Scientist: The target is an HTH containing protein from Cyanophyceae: MMKTSKPQQTQATVLKQIRETLSLTQFEFAAKTGISLSTIQRAESGQREPNLSYEQWKKFTSIARQAGFDPEKLPDRLSEKVAI

The starting antibody Fv, with heavy (HC) and light (LC) chains each numbered sequentially, is: VH: QVQLKQSGAELMKPGASVKISCKATGYTFTDYAFEWVKQRPGHGLEWIGEIDPLLGDINYNEKFKGKATLTADTSSNTAYMQLSSLTSEDSAVYYCARVYLNSGDIPIGRALGFWGQGTSVTVSS VL: DIQLTQSPASLSASVGETVTITCRASGNIEKYLAWYQQKQGKSPQLLVYNTNTLMDGVPSRFSGSGSGTQYSLKINSLQPEDFGNYYCQHQRGLRLTFGGGTKLELK

The predicted pose of the binder on its target:
Amino acid sequence: MMKTSKPQQTQATVLKQIRETLSLTQFEFAAKTGISLSTIQRAESGQREPNLSYEQWKKFTSIARQAGFDPEKLPDRLSEKVAI
Amino acid sequence: QVQLKQSGAELMKPGASVKISCKATGYTFTDYAFEWVKQRPGHGLEWIGEIDPLLGDINYNEKFKGKATLTADTSSNTAYMQLSSLTSEDSAVYYCARVYLNSGDIPIGRALGFWGQGTSVTVSS
Amino acid sequence: DIQLTQSPASLSASVGETVTITCRASGNIEKYLAWYQQKQGKSPQLLVYNTNTLMDGVPSRFSGSGSGTQYSLKINSLQPEDFGNYYCQHQRGLRLTFGGGTKLELK
């Protein structure tokens, strides 16, 4: 049975918003940050808050700045979805 | 306050190489990538590439691969761009620049809020 | 790759006039568009980012607008300090692209 549900309100984690602003796939984002692909997938889906090493954090915040996002404005939880 | 100070004007012969410096003050050097921009008279602004001093990543405009080489020295808080095999087409003013980050809460794309004063390179025959 | 075409290439106007400079993208961009002013002999200065957000200290006579492929910078009631060159710029992926520029001259 193929039935479309209601149009889904657009929600995305800030992690996904930053990645998509740079036109990066999850795989490319993993390569740039050193965060594993599965960790990125779980964080973007909201399944799990990622545990980032100091080096991964530094790389992530550098990438965030490249997307024009201020890392000091990150939400308390990176896996939290927010309305776009 | 963020300041980007570039090296002085260069008069060069065809075929030579030149290295332009951009010294950053007023912020943590490794927190931001450096953007490089070319301006020829009558040709507007042209993005050359960027270097991230923390990640070591370099992203070139394809037109400048082989022409420009970007490096950064964290011990001196200085970014560099070397131009090789100079021709008259390389005569231009070259800028370094850095992204502006707003206190806002969404990605806004890179917009260049801080600029060096520019370095004039003139290639004579 | 996205190209930005600015028009007009040059424009003569008098103090007190209102002018509009346009930036057309070769494909849809997601409002990640910035405007720069460059006065004679100076570095570019960021005026507008994210299509319509003014940098601090930029007079309210400047305004940016647009969506999709069409973007504009409007300058109401031109002042002597507004003459110079104007550039649009966008980011696609990791690449920055500038428009060809518009020279705004005193008539």

Colleague: The structures are modeled, so every effect on binding is a prediction rather than a measurement.

Scientist: In the first trial, is HC Y32→W predicted to be the better binder?

Colleague: No, it's predicted to be worse. HC Y32, in CDR-H1, rests against target R65. With the larger tryptophan, no reliable pose emerges, so poor fit is only a guess.

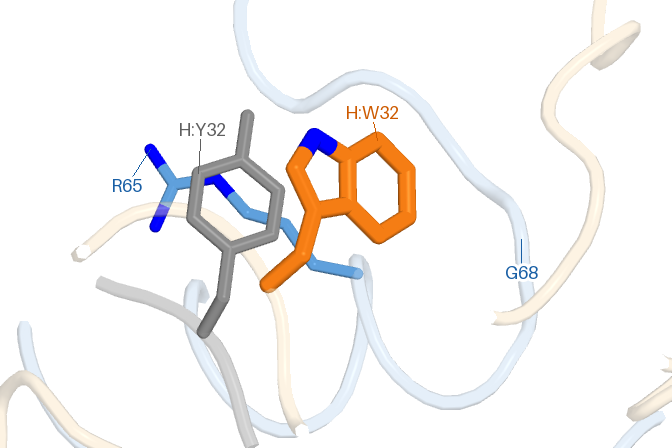
HC Y32→W by target R65 and G68, with the old side chain gray, the new one orange and target residues blue. Dashes in these pictures mark polar contacts in a single prediction; a bond that most other predictions lack is treated as absent in the text.

Scientist: If the binder carries HC G109→A, does binding get stronger?

Colleague: No, it's expected to weaken. This CDR-H3 glycine makes a backbone-to-backbone hydrogen bond with target A67. An added methyl might disturb that close approach, but the variant's pose is too uncertain to tell.

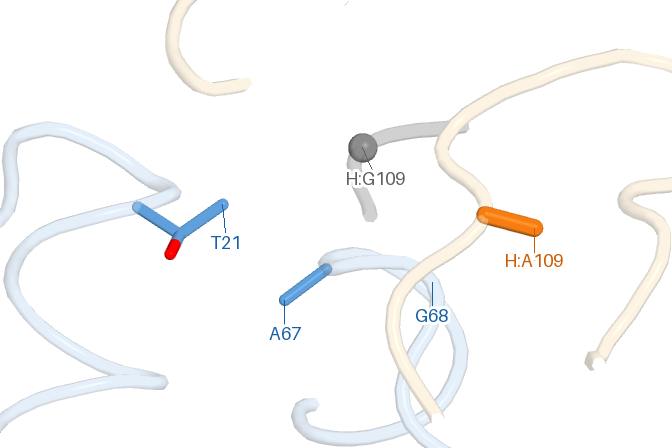
HC G109→A, laid onto the earlier pose, with target T21, A67 and G68.

Scientist: Is HC Y32→E likely to hurt the interaction?

Colleague: Yes, the predicted loss is large. Glutamate could in principle pair with target R65, but the model finds no dependable pose. Since tryptophan also falls short, I infer that tyrosine's particular size and shape suit this spot.

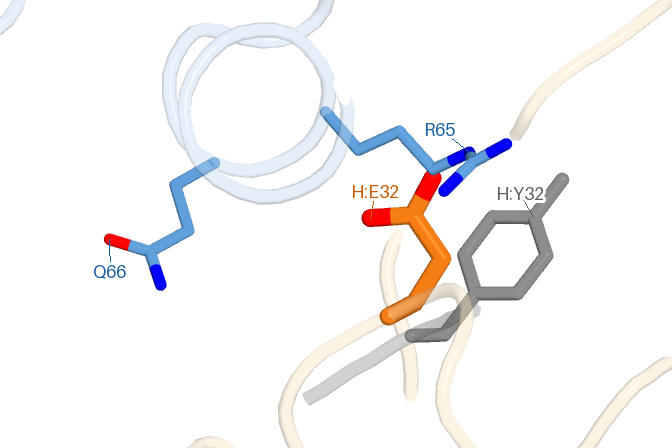
HC Y32→E, laid onto the earlier pose, with target R65 and Q66.

Scientist: Is LC L94→D predicted to improve on the working design, still our starting sequence?

Colleague: No, it's predicted to be roughly equal. This CDR-L3 position trades a hydrophobic contact with target L22 for a salt bridge to target K32, while LC R92 gains contact with target S23. The gains and loss may cancel, and leucine stays.

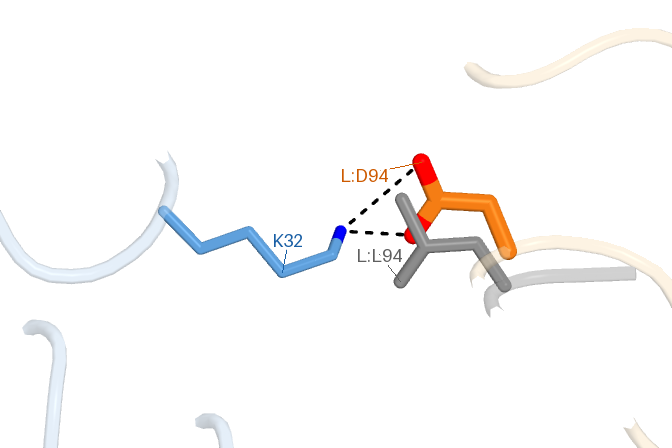
LC L94→D with target K32, the old binder laid onto the new pose.

Scientist: If the working design acquires HC D52→N, which way does binding move?

Colleague: Upward, in the prediction. Like aspartate, asparagine at this CDR-H2 position hydrogen-bonds to target S62 and Q66, and now HC E50 also bonds to Q66. Removing a negative charge near E50 may let both settle against that helix. The swap joins the working design.

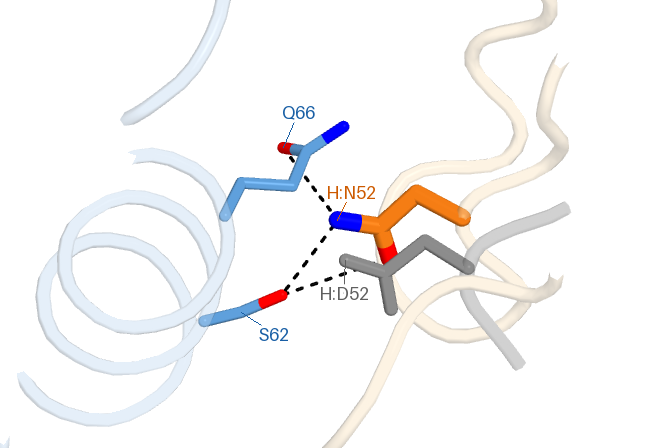
HC D52→N with target S62 and Q66.

Scientist: Is HC L101→Y predicted to bind better?

Colleague: No, worse. In CDR-H3, leucine lies against target R65 and G68, where a helix gives way to a loop. Tyrosine keeps G68 and reaches D70 but leaves R65, and HC N52 loses its bond to target Q66. The ring may shift how the binder sits.

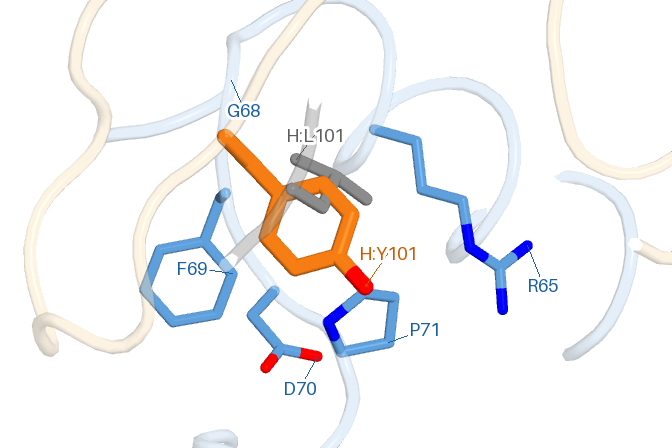
HC L101→Y with target R65, G68 and D70.

Scientist: Would HC G109→L strengthen binding?

Colleague: No, predicted binding stays about the same. In the working design, glycine only grazes target A67 and G68. Leucine makes no lasting contact, though HC L101 picks up target F69. Glycine stays, but the earlier alanine result, from before HC D52→N, can't mean that side chains never fit here.

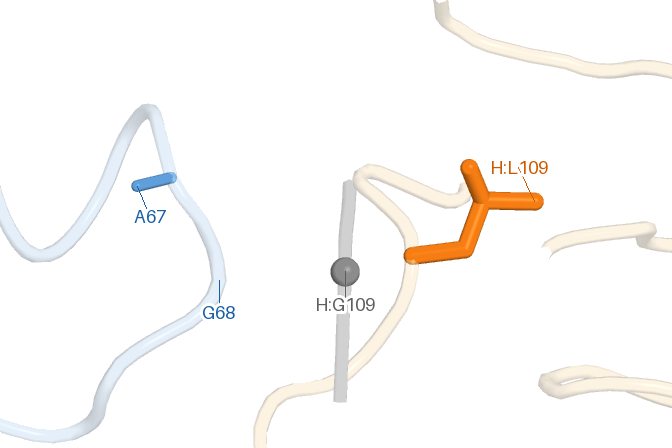
HC G109→L with target A67 and G68.

Scientist: Is HC L55→R likely to do harm?

Colleague: Yes, it's predicted to hurt a lot. This CDR-H2 leucine nestles against target K59 and I63. Arginine merely brushes K59, and the bond from HC N52 to target Q66 disappears. It probably sacrifices hydrophobic packing while bringing positive charge to a lysine-rich surface.

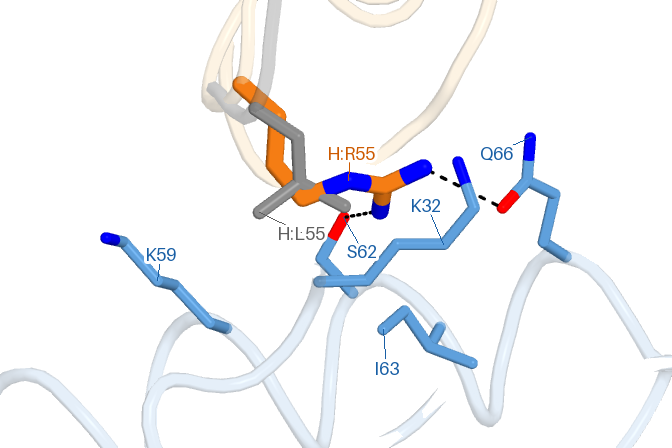
HC L55→R with target K32, K59 and I63.

Scientist: Does HC L101→F come out as an improvement?

Colleague: No, it's a predicted step backward. Phenylalanine keeps target R65 and adds F69 and D70, but loses G68. Neither aromatic holds R65 and G68 together, which suggests that leucine's smaller, branched shape fits this corner better.

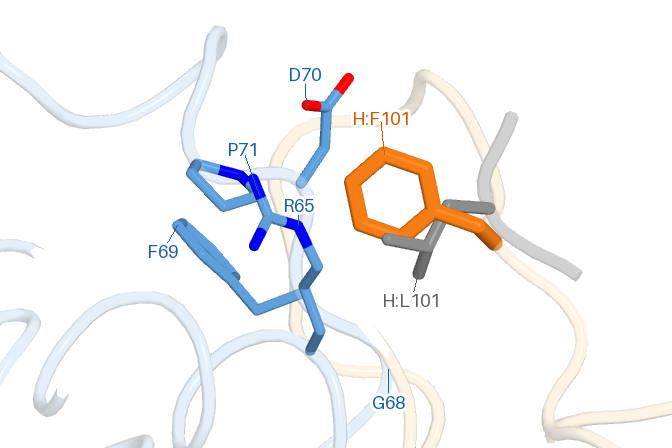
HC L101→F with target R65, G68, F69 and D70.

Scientist: Which way does HC L54→D move binding?

Colleague: Downward, most likely. Leucine in CDR-H2 leans on target K58 and K59, whereas aspartate forms a salt bridge with K58. HC L101 and P107 gain contacts, but HC N52 loses its bond to target Q66, HC L55 leaves target I63, and HC D57 loses its salt bridge with target K32. The new charge pair seems to cost the loop its wider grip.

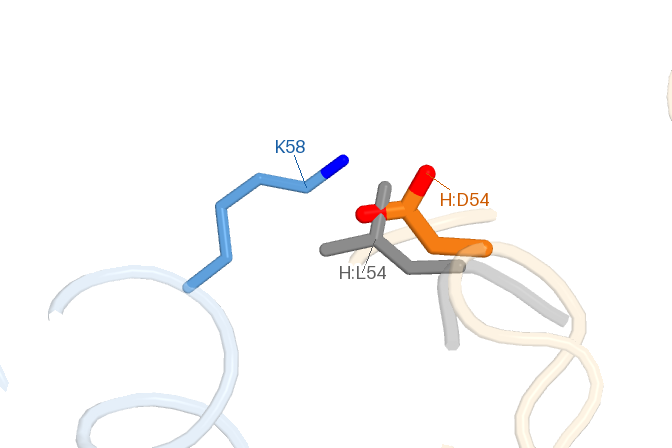
HC L54→D with target K58, the old binder laid onto the new pose.

Scientist: Is LC L94→V predicted to be the better binder?

Colleague: No, it's predicted to be comparable. The shorter valine still meets target L22, and HC L101 gains target F69. Either aliphatic side chain seems adequate for that contact, and the working design keeps leucine.

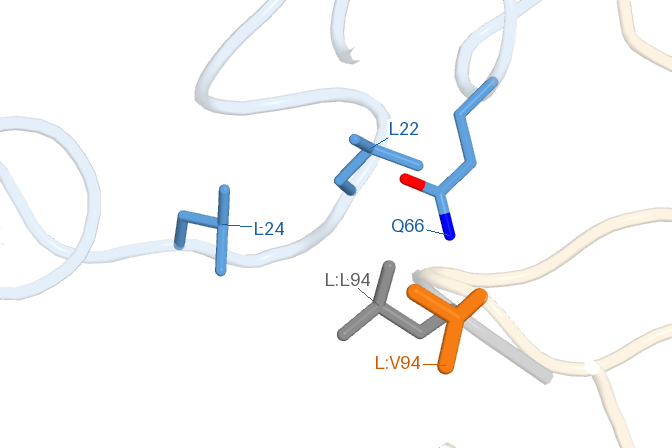
LC L94→V with target L22, L24 and Q66.

Scientist: With HC I106→L, does binding get stronger?

Colleague: Yes, it's expected to. Isoleucine at this CDR-H3 position has no stable contact, while leucine reaches target I84. HC P107 gains target T21 and A67, and HC I108 forms a backbone hydrogen bond with A67, although HC L54 leaves target K59. Moving the side-chain branch away from the backbone may help the loop settle. We carry this swap forward.

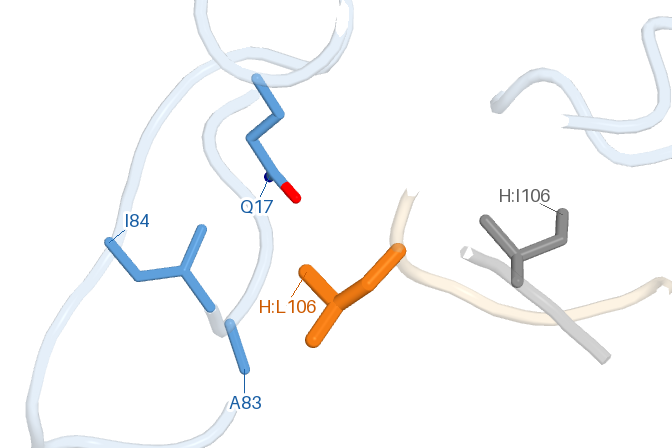
HC I106→L with target Q17, A83 and I84, the old binder laid onto the new pose.

Scientist: Is HC S103→T likely to hurt?

Colleague: No, the interaction probably stays the same. This CDR-H3 serine skims target D70 and K73, and threonine skims only K73. HC P107 and I108 lose their hold on target A67, and the contacts don't explain why that costs so little. Serine stays.

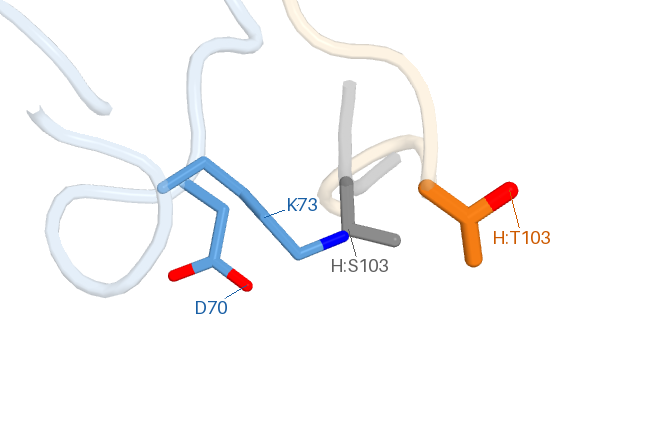
HC S103→T with target D70 and K73.

Scientist: Is LC L94→Y predicted to improve on the working design?

Colleague: Yes, it's a predicted improvement, and we keep it. Tyrosine retains target L22 and extends to L24 and Q66. LC G93 gains a backbone hydrogen bond with target T21, and HC N52 presses against Q66. The salt bridge from HC D31 to target R65 goes, as do HC P107's contacts with target I18 and T21. The ring plausibly spans a patch that leucine, valine and aspartate cannot.

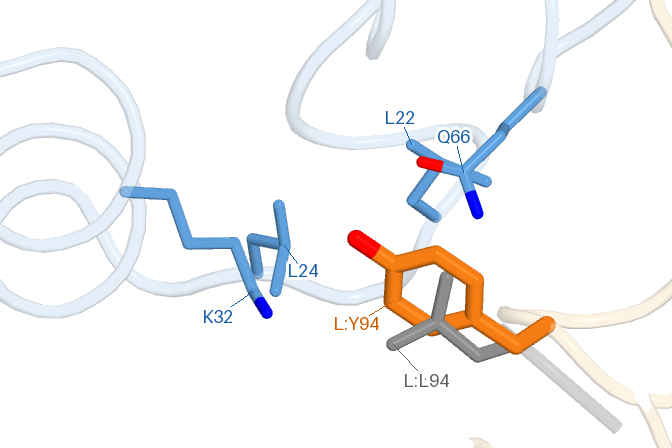
LC L94→Y with target L22, L24 and Q66.

Scientist: If we add HC D105→K, where does binding go?

Colleague: Probably nowhere. Neither side chain at this CDR-H3 position keeps in touch with the target, which may be why reversing the charge matters so little. Aspartate stays.

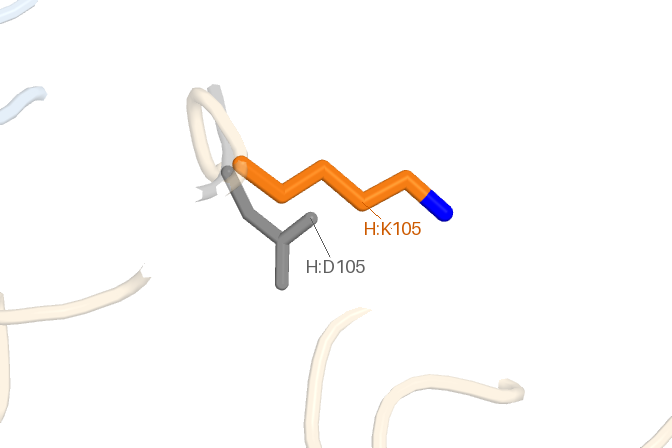
HC D105→K, with no target residue close enough to draw.

Scientist: So which design is best overall?

Colleague: The one carrying HC D52→N, HC I106→L and LC L94→Y. It's predicted to bind far better than the start, with a confidently modeled interface. Its sequence is: VH: QVQLKQSGAELMKPGASVKISCKATGYTFTDYAFEWVKQRPGHGLEWIGEINPLLGDINYNEKFKGKATLTADTSSNTAYMQLSSLTSEDSAVYYCARVYLNSGDLPIGRALGFWGQGTSVTVSS VL: DIQLTQSPASLSASVGETVTITCRASGNIEKYLAWYQQKQGKSPQLLVYNTNTLMDGVPSRFSGSGSGTQYSLKINSLQPEDFGNYYCQHQRGYRLTFGGGTKLELK

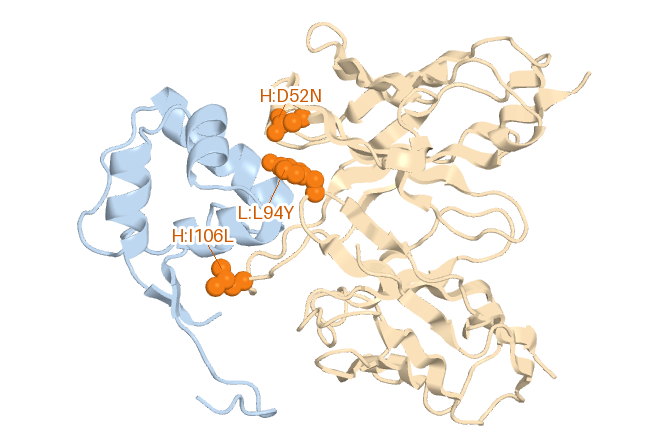
The final complex, target pale blue and binder pale orange, with side chains that differ from the start as orange spheres.

Scientist: What does this target want from a binder?

Colleague: The predictions favor a close fit around the target helix running from K58 to A67, especially at Q66. HC N52 offers a neutral amide to target S62 and Q66, HC E50 also hydrogen-bonds to Q66, and LC Y94 lays an aromatic ring across Q66, L22 and L24. Backbone hydrogen bonds join HC G109 to target A67 and LC G93 to target T21.

Around that center, they favor tyrosine at HC 32 against target R65, leucines at HC 54 and 55 along target K58, K59 and I63, and an acidic HC D57 facing target K32. Leucine also suits HC 101, beside target R65 and G68, and HC 106, which in the final model rests on target F69 rather than I84.

They argue against aromatics at HC 101, tryptophan or glutamate at HC 32, and, with less explanation, alanine at HC 109. Above all, avoid trading snug packing for charge, as with aspartate at HC 54 or arginine at HC 55, even where a salt bridge looks available.